Target, a DUF7304 domain-containing protein (possibly a single domain of it): MSFSFYSKPQRLIKKSHGGVTIGLGNYDGTDLAYLNVAGYRNDADVLLTADELTDLIDQLTIIRNAMRETR

Starting nanobody, numbered sequentially along the chain: QVQLQESGGGLVQAGGSLRLSCAASGNISNIVSMGWYRQAPGKEREFVAGIHWSGSIDYADSVKGRFTISRDNAKNTVYLQMNSLKPEDTAVYYCAVRNPPGGPDGLSIYYWGQGTQVTVSS

Predicted complex (target, then binder):
């Protein structure tokens, strides 16, 4: 059994070198989120359970709310 | 398992062009990206160009404007068009494929071709 995407993962955020790619797929009947973060010539990815994804979203929301507004 | 077959290398004069091909076969449904790396004698393998499943393309700064990567999705083949070749482009060029981790605690999976030699003479 191995992870497989339901659909092609999408580049969510594009930077001059790298960016962030997200996806969704199946592992043995369970949904997992795919997250890839790429920088200059390097990248890493993980598969996240729904609970792990929720935790990440919560922390990202806290960070976003702490950010000052840009004019 | 993914198998990769490179072709198109050879000897060319400086300023010339070559086109590399890499065909992927086997379990290809999960490929996240395909690309090209190169390794010159005595140097570490370095990234050259990559194309993601989404169609996004990245190049090493040293080849931008001279090299173009493209993909034929029907054949699961990527191409590297190398123009304005310089002696410093001399290397073994490797095709690479990256798959996602196999499971929640796994690492990314890379598959490599055997390489094709590109030699640029002055």

All structures and binding effects described here came from computation rather than measurement.

## Candidate 1

G103L replaced a CDR3 glycine that only grazed the target's Y27 and L47. In terms of predicted binding, it was a step backward from the baseline, the starting design. No reliable bound structure emerged, leaving the cause unclear.

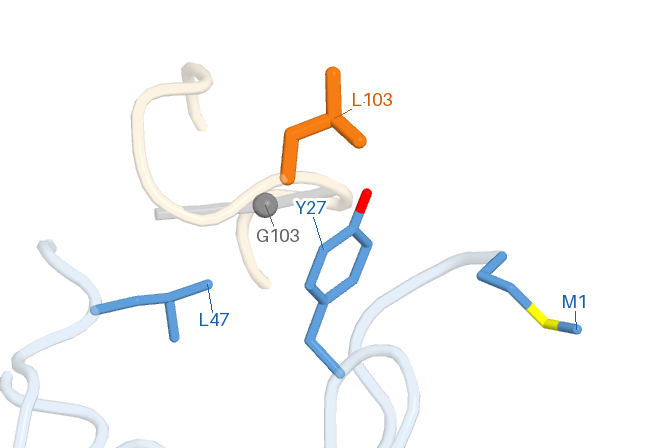
G103L near target M1, Y27 and L47, with the old side chain in gray, the new in orange and target residues in blue. Only one of the repeated predictions is pictured each time, with dashes for its possible hydrogen bonds; the text goes by what most predictions agree on, which may be fewer bonds.

## Candidate 2

S54W replaced a CDR2 serine at the fringe of target P9 and R11. Predicted binding improved, and this became the baseline. The tryptophan lay against target P9, R11, T21, Y34 and N36 and hydrogen-bonded to T21. Binder H52 and D58 also gained hydrogen bonds, to target D43 and the R41 backbone respectively. The large ring probably covered a stretch of strand surface that serine could not reach.

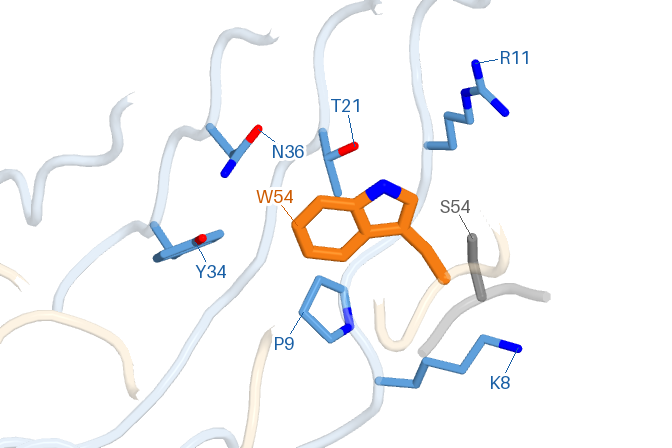
S54W with target P9, R11, T21, Y34 and N36.

## Candidate 3

N30I, D58S, Y59E and P101R spanned all three CDRs. N30 had hydrogen-bonded to the backbone of target F3 and F5, D58 and more weakly Y59 had touched R41, and P101 had rested against D45 and L47. Incorporating them was predicted to leave affinity about the same, so the baseline stayed.

I30 met target S2 and S4, while S58 and E59 made no lasting contact. Binder R101 and S29 formed backbone hydrogen bonds to F3 and F5 respectively. These may have offset the losses, which included binder G102's bond to F3 and R98's salt bridge to D43.

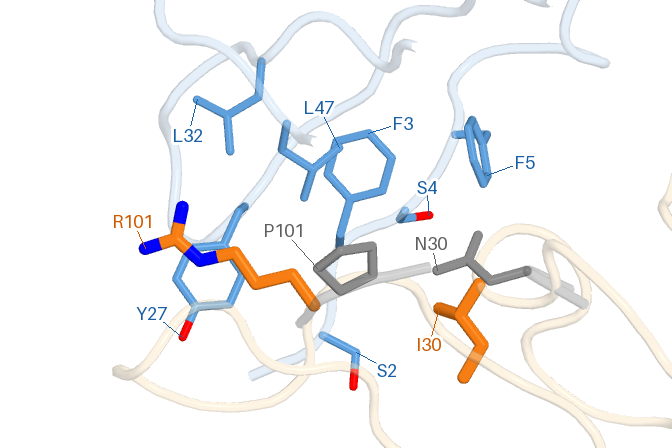
P101R and N30I with target S2, F3, S4, F5 and L47.

## Candidate 4

P100L and P101L replaced CDR3 prolines, the first nestled against target F3, F5 and Y34, the second against D45 and L47. In modelled binding, this was a large step backward, with no dependable complex. Leucine is hydrophobic too but lacks proline's backbone constraint, so the loop may have lost its shape.

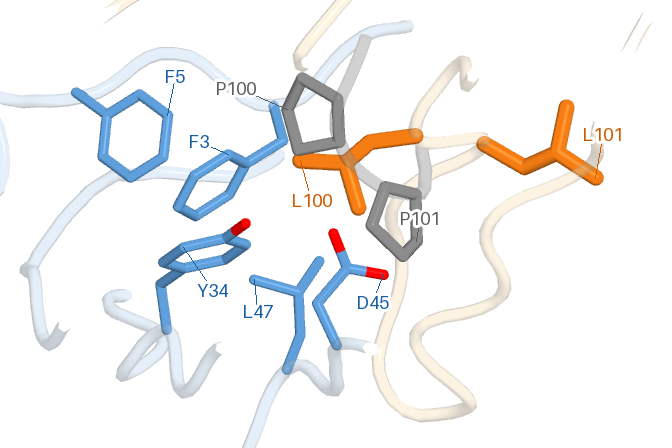
P100L and P101L with target F3, F5, Y34, D45 and L47.

## Candidate 5

W54S, S56Y, G102S and G103S altered CDR2 and CDR3. W54 had covered the patch around target T21, S56 had hydrogen-bonded to R11, G102 had paired with the F3 backbone, and G103 had skimmed Y27 and L47. Predicted binding worsened greatly.

Y56 reached target R11, G18 and A38, S102 kept the F3 bond, and S103 met Y27. However, S54 retained only R11, and binder H52 lost D43. Given candidate 2, removing the tryptophan was the likeliest cause.

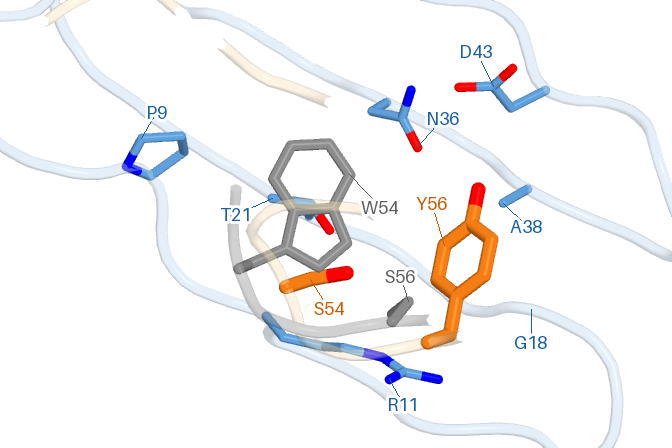
W54S and S56Y with target P9, R11, G18, T21, N36 and A38.

## Candidate 6

V32D, D58E, R98N and S108H came together. V32 had touched target F5, D58 had engaged R41, R98 had formed salt bridges with D43 and D45, and S108 had hydrogen-bonded to D45. Incorporating them was predicted to reduce affinity sharply, and no trustworthy pose remained. Removing a positive charge beside the target's aspartates and putting a negative one against its phenylalanine were both plausible causes.

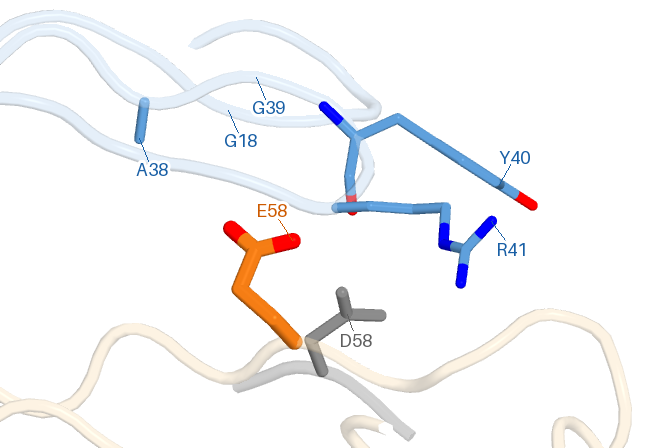
D58E with target G39, Y40 and R41.

## Candidate 7

G102F and G103L enlarged the CDR3 glycines that bonded to the target's F3 backbone and brushed Y27 and L47. In predicted binding, this was neither a gain nor a loss, and it was not kept. F102 preserved the bond and touched target S2, L103 met Y27, and framework residue F47 met target R41. Bulk could apparently fit here, though the contacts did not explain why G103L fared worse alone.

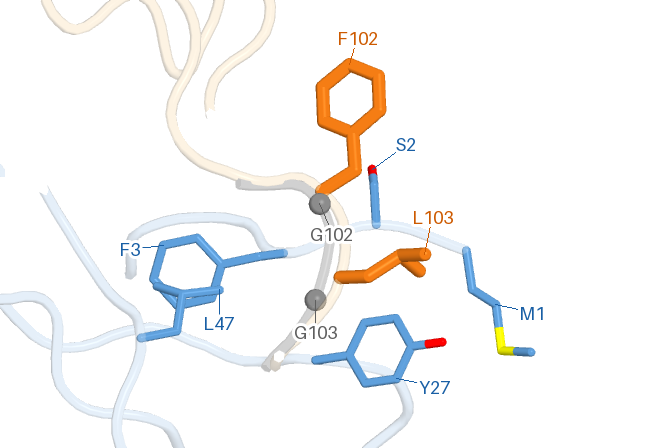
G102F and G103L with target S2, F3, Y27 and L47.

## Candidate 8

W53L and Y59W changed CDR2, where W53 had leaned on target F5, K8 and P9, and Y59 had lightly touched R41. Predicted binding worsened. L53 kept K8 and P9 but lost F5, while W59 remained marginal to R41. These small differences did not establish which substitution was responsible.

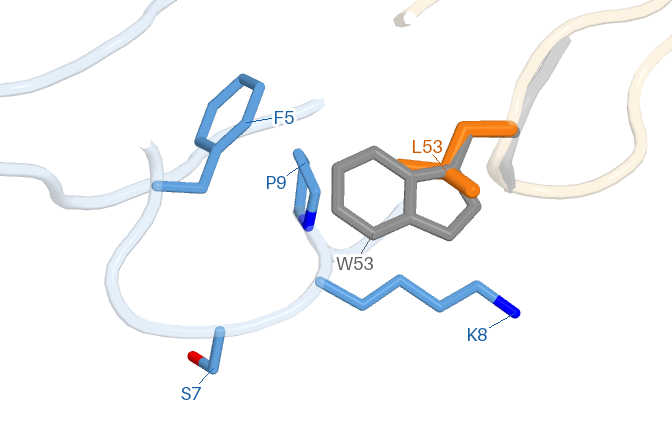
W53L with target F5, K8 and P9.

## Candidate 9

N30S, S56Y, D58N and G102S changed residues that hydrogen-bonded, respectively, to the target's F3 and F5 backbone, R11, the R41 backbone and the F3 backbone. Incorporating them was predicted to have little effect on affinity, and the baseline stood.

Y56 spread across target R11, H17, G18 and A38 and bonded to the G18 and G39 backbone. That may have compensated for S30 keeping only F3, and for N58 and S102 losing their hydrogen bonds. Tolerance of S56Y and G102S here supported W54S as candidate 5's main problem.

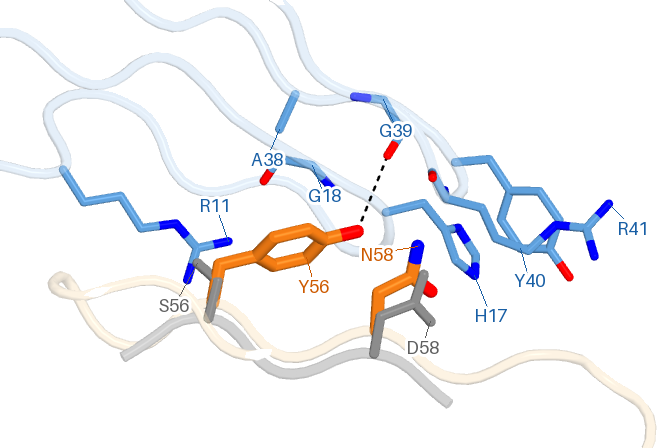
S56Y and D58N with target R11, H17, G18, A38, G39 and R41.

## Candidate 10

W53S removed the CDR2 ring lying against target F5, K8 and P9. In modelled binding, it was level with the baseline, which stayed. Serine scarcely reached K8 and P9, so this tryptophan apparently contributed little. Candidate 8's decline was therefore unlikely to reflect lost bulk at 53 alone.

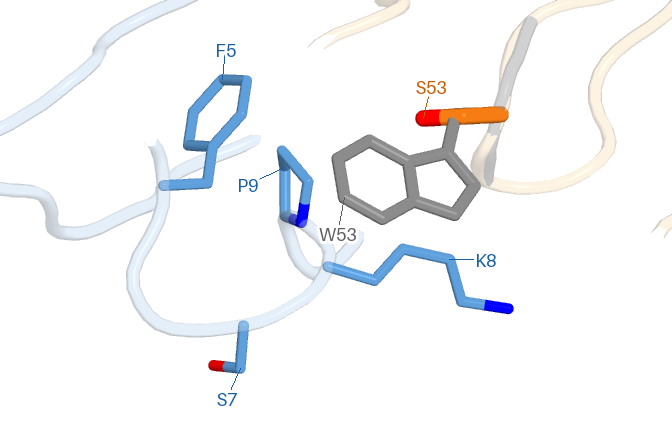
W53S with target F5, K8 and P9.

## Candidate 11

V32Y and S56K replaced the CDR1 valine against target F5 and the CDR2 serine bonded to R11. Predicted binding worsened severely, with no credible docked structure. Tyrosine may have crowded the space beside F5, or lysine may have been repelled by R11.

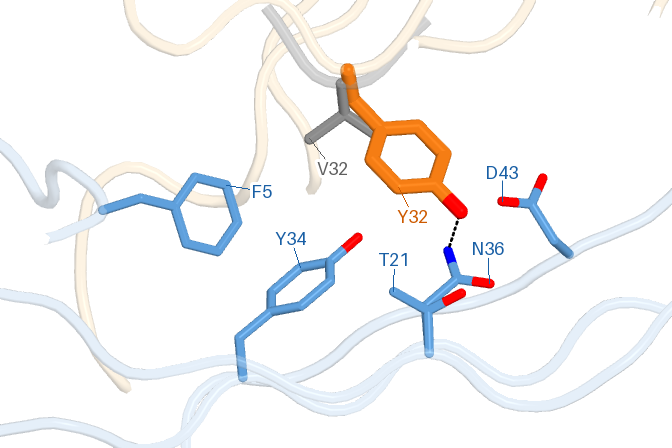
V32Y with target F5, T21, Y34 and N36.

## Candidate 12

N30S, Y59N, R98I and S108V were combined. N30 had held the target's F3–F5 backbone, Y59 had grazed R41, R98 had paired with D43 and D45, and S108 had bonded to D45. Incorporating them was predicted to cut affinity steeply, and the pose was uncertain. Since candidate 9 tolerated N30S, a likelier cause was leaving the target's aspartates facing hydrocarbon side chains that could not hydrogen-bond.

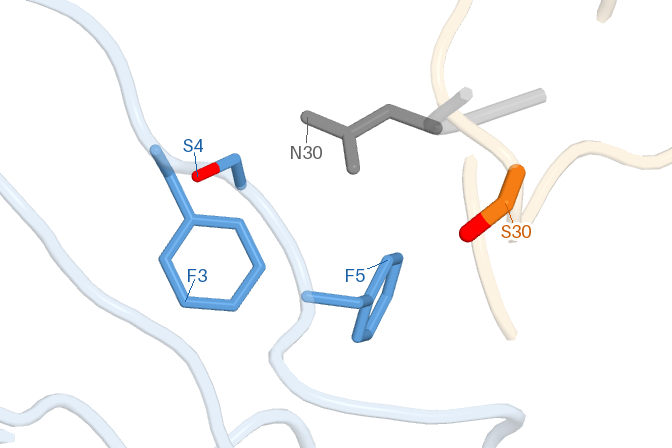
N30S with target F3, S4 and F5, the variant laid onto the earlier design's pose.

## Candidate 13

N30V and P101H replaced the asparagine along target F3–F5 and the proline against D45 and L47. For predicted binding, this was a step backward. Neither new residue held a contact, and binder G102 lost its F3 bond, although binder F47 met target R41. Unlike in candidate 3, no replacement backbone bonds appeared, which may explain the difference.

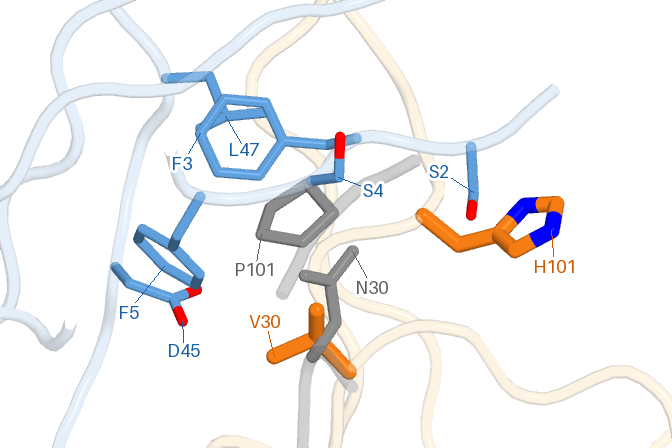
N30V and P101H with target F3, S4, F5, D45 and L47.

## Candidate 14

G102A and G103S revisited the glycines bonded to the target's F3 backbone and bordering Y27 and L47. Predicted binding improved, and both joined W54 in the baseline. A102 kept the F3 bond, and S103 settled against Y27. Small side chains may have steadied the loop. The Y27 contact alone seemed insufficient, since candidate 7 made it without a gain.

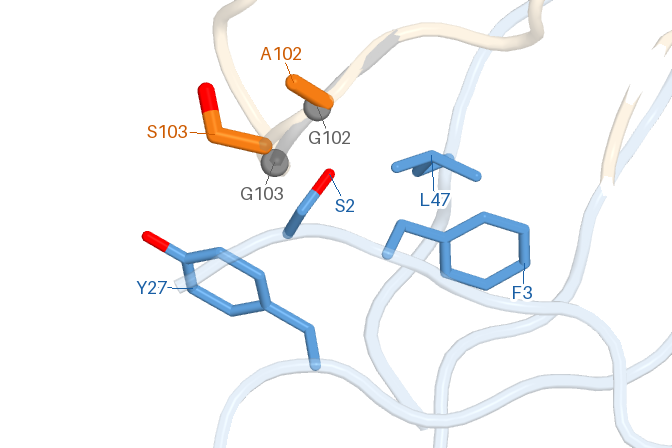
G102A and G103S with target S2, F3, Y27 and L47.

## Candidate 15

P100T replaced the CDR3 proline set among target F3, F5 and Y34. Incorporating it was predicted to reduce affinity drastically. Threonine lost F3, and binder N30 and V32 lost their hold on F5. Binder D58 gained a salt bridge and Y59 a hydrogen bond with target R41, but binder K64 brought a like charge close to it. The proline's rigid ring probably organized the contacts around the target's aromatic residues.

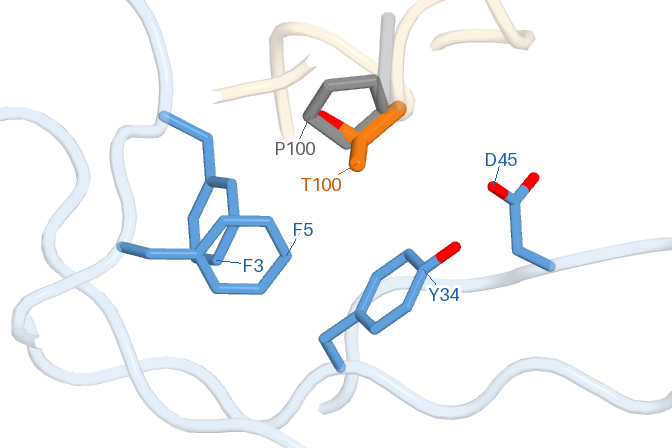
P100T with target F3, F5, Y34 and D45.

## Candidate 16

H52Y, W53S, Y59N and S108N altered CDR2 and CDR3. H52 had hydrogen-bonded to target D43, W53 had touched F5, K8 and P9, Y59 had skirted R41, and S108 had bonded to D45. In predicted binding, this was an improvement, and all four entered the baseline.

Y52 kept the D43 bond and added close contact with that residue, while N108 kept D45. S53 and N59 were peripheral. Binder V32 gained target Y34, and R98 lost its D45 salt bridge. A snugger fit at D43 may have helped, but no substitution could be credited individually.

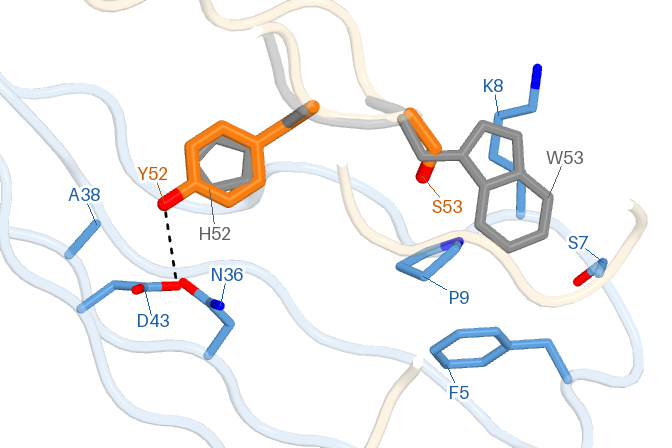
W53S and H52Y with target F5, K8, P9 and D43.

## Candidate 17

L107Y changed a CDR3 leucine that had no persistent target contact. Predicted binding held, and the baseline was retained. Tyrosine did not engage the target either, so the position probably lay outside the interface.

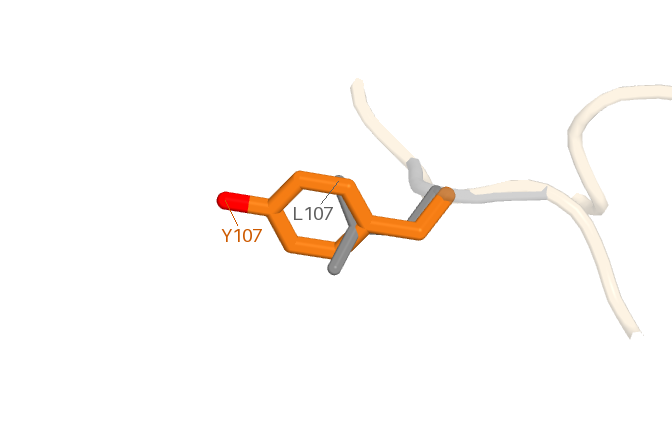
L107Y, with no target residue close enough to be drawn.

## The resulting design

Candidate 16 was the best overall, carrying H52Y, W53S, S54W, Y59N, G102A, G103S and S108N. It was predicted to bind far better than the start, although its modelled interface was only moderately confident.

Final sequence: QVQLQESGGGLVQAGGSLRLSCAASGNISNIVSMGWYRQAPGKEREFVAGIYSWGSIDNADSVKGRFTISRDNAKNTVYLQMNSLKPEDTAVYYCAVRNPPASPDGLNIYYWGQGTQVTVSS

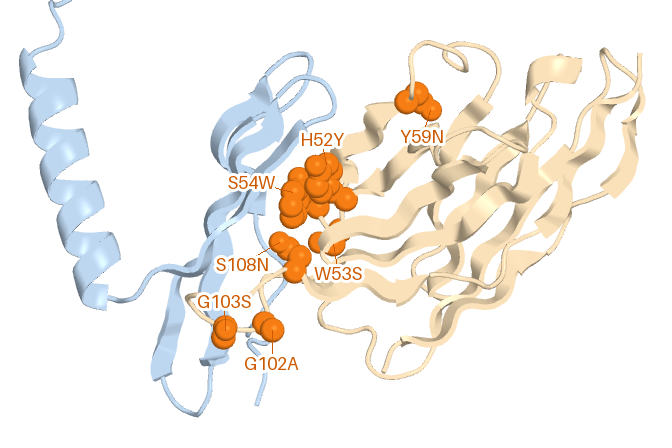
The final complex, with the target in pale blue, the binder in pale orange and side chains that differ from the start as orange spheres.

The predictions favored a tryptophan at binder position 54, covering target P9, R11, T21, Y34 and N36, and a proline at 100 against F3, F5 and Y34. These had the clearest support from single substitutions. They also favored hydrogen bonds to the target's N-terminal backbone, supplied by binder N30 and A102, and small residues at 102 and 103, with binder P101 and P104 covering target L47, Y27 and L32.

Target D43 and D45 were best served by positive or hydrogen-bonding partners, here binder R98, Y52 and N108. Binder positions 53 and 107 appeared to need no particular contact. The predictions argued against shrinking W54 or replacing P100. On evidence from combined substitutions only, they also discouraged removing R98, putting charge or bulk at 32, and placing a positive residue at 56 beside target R11.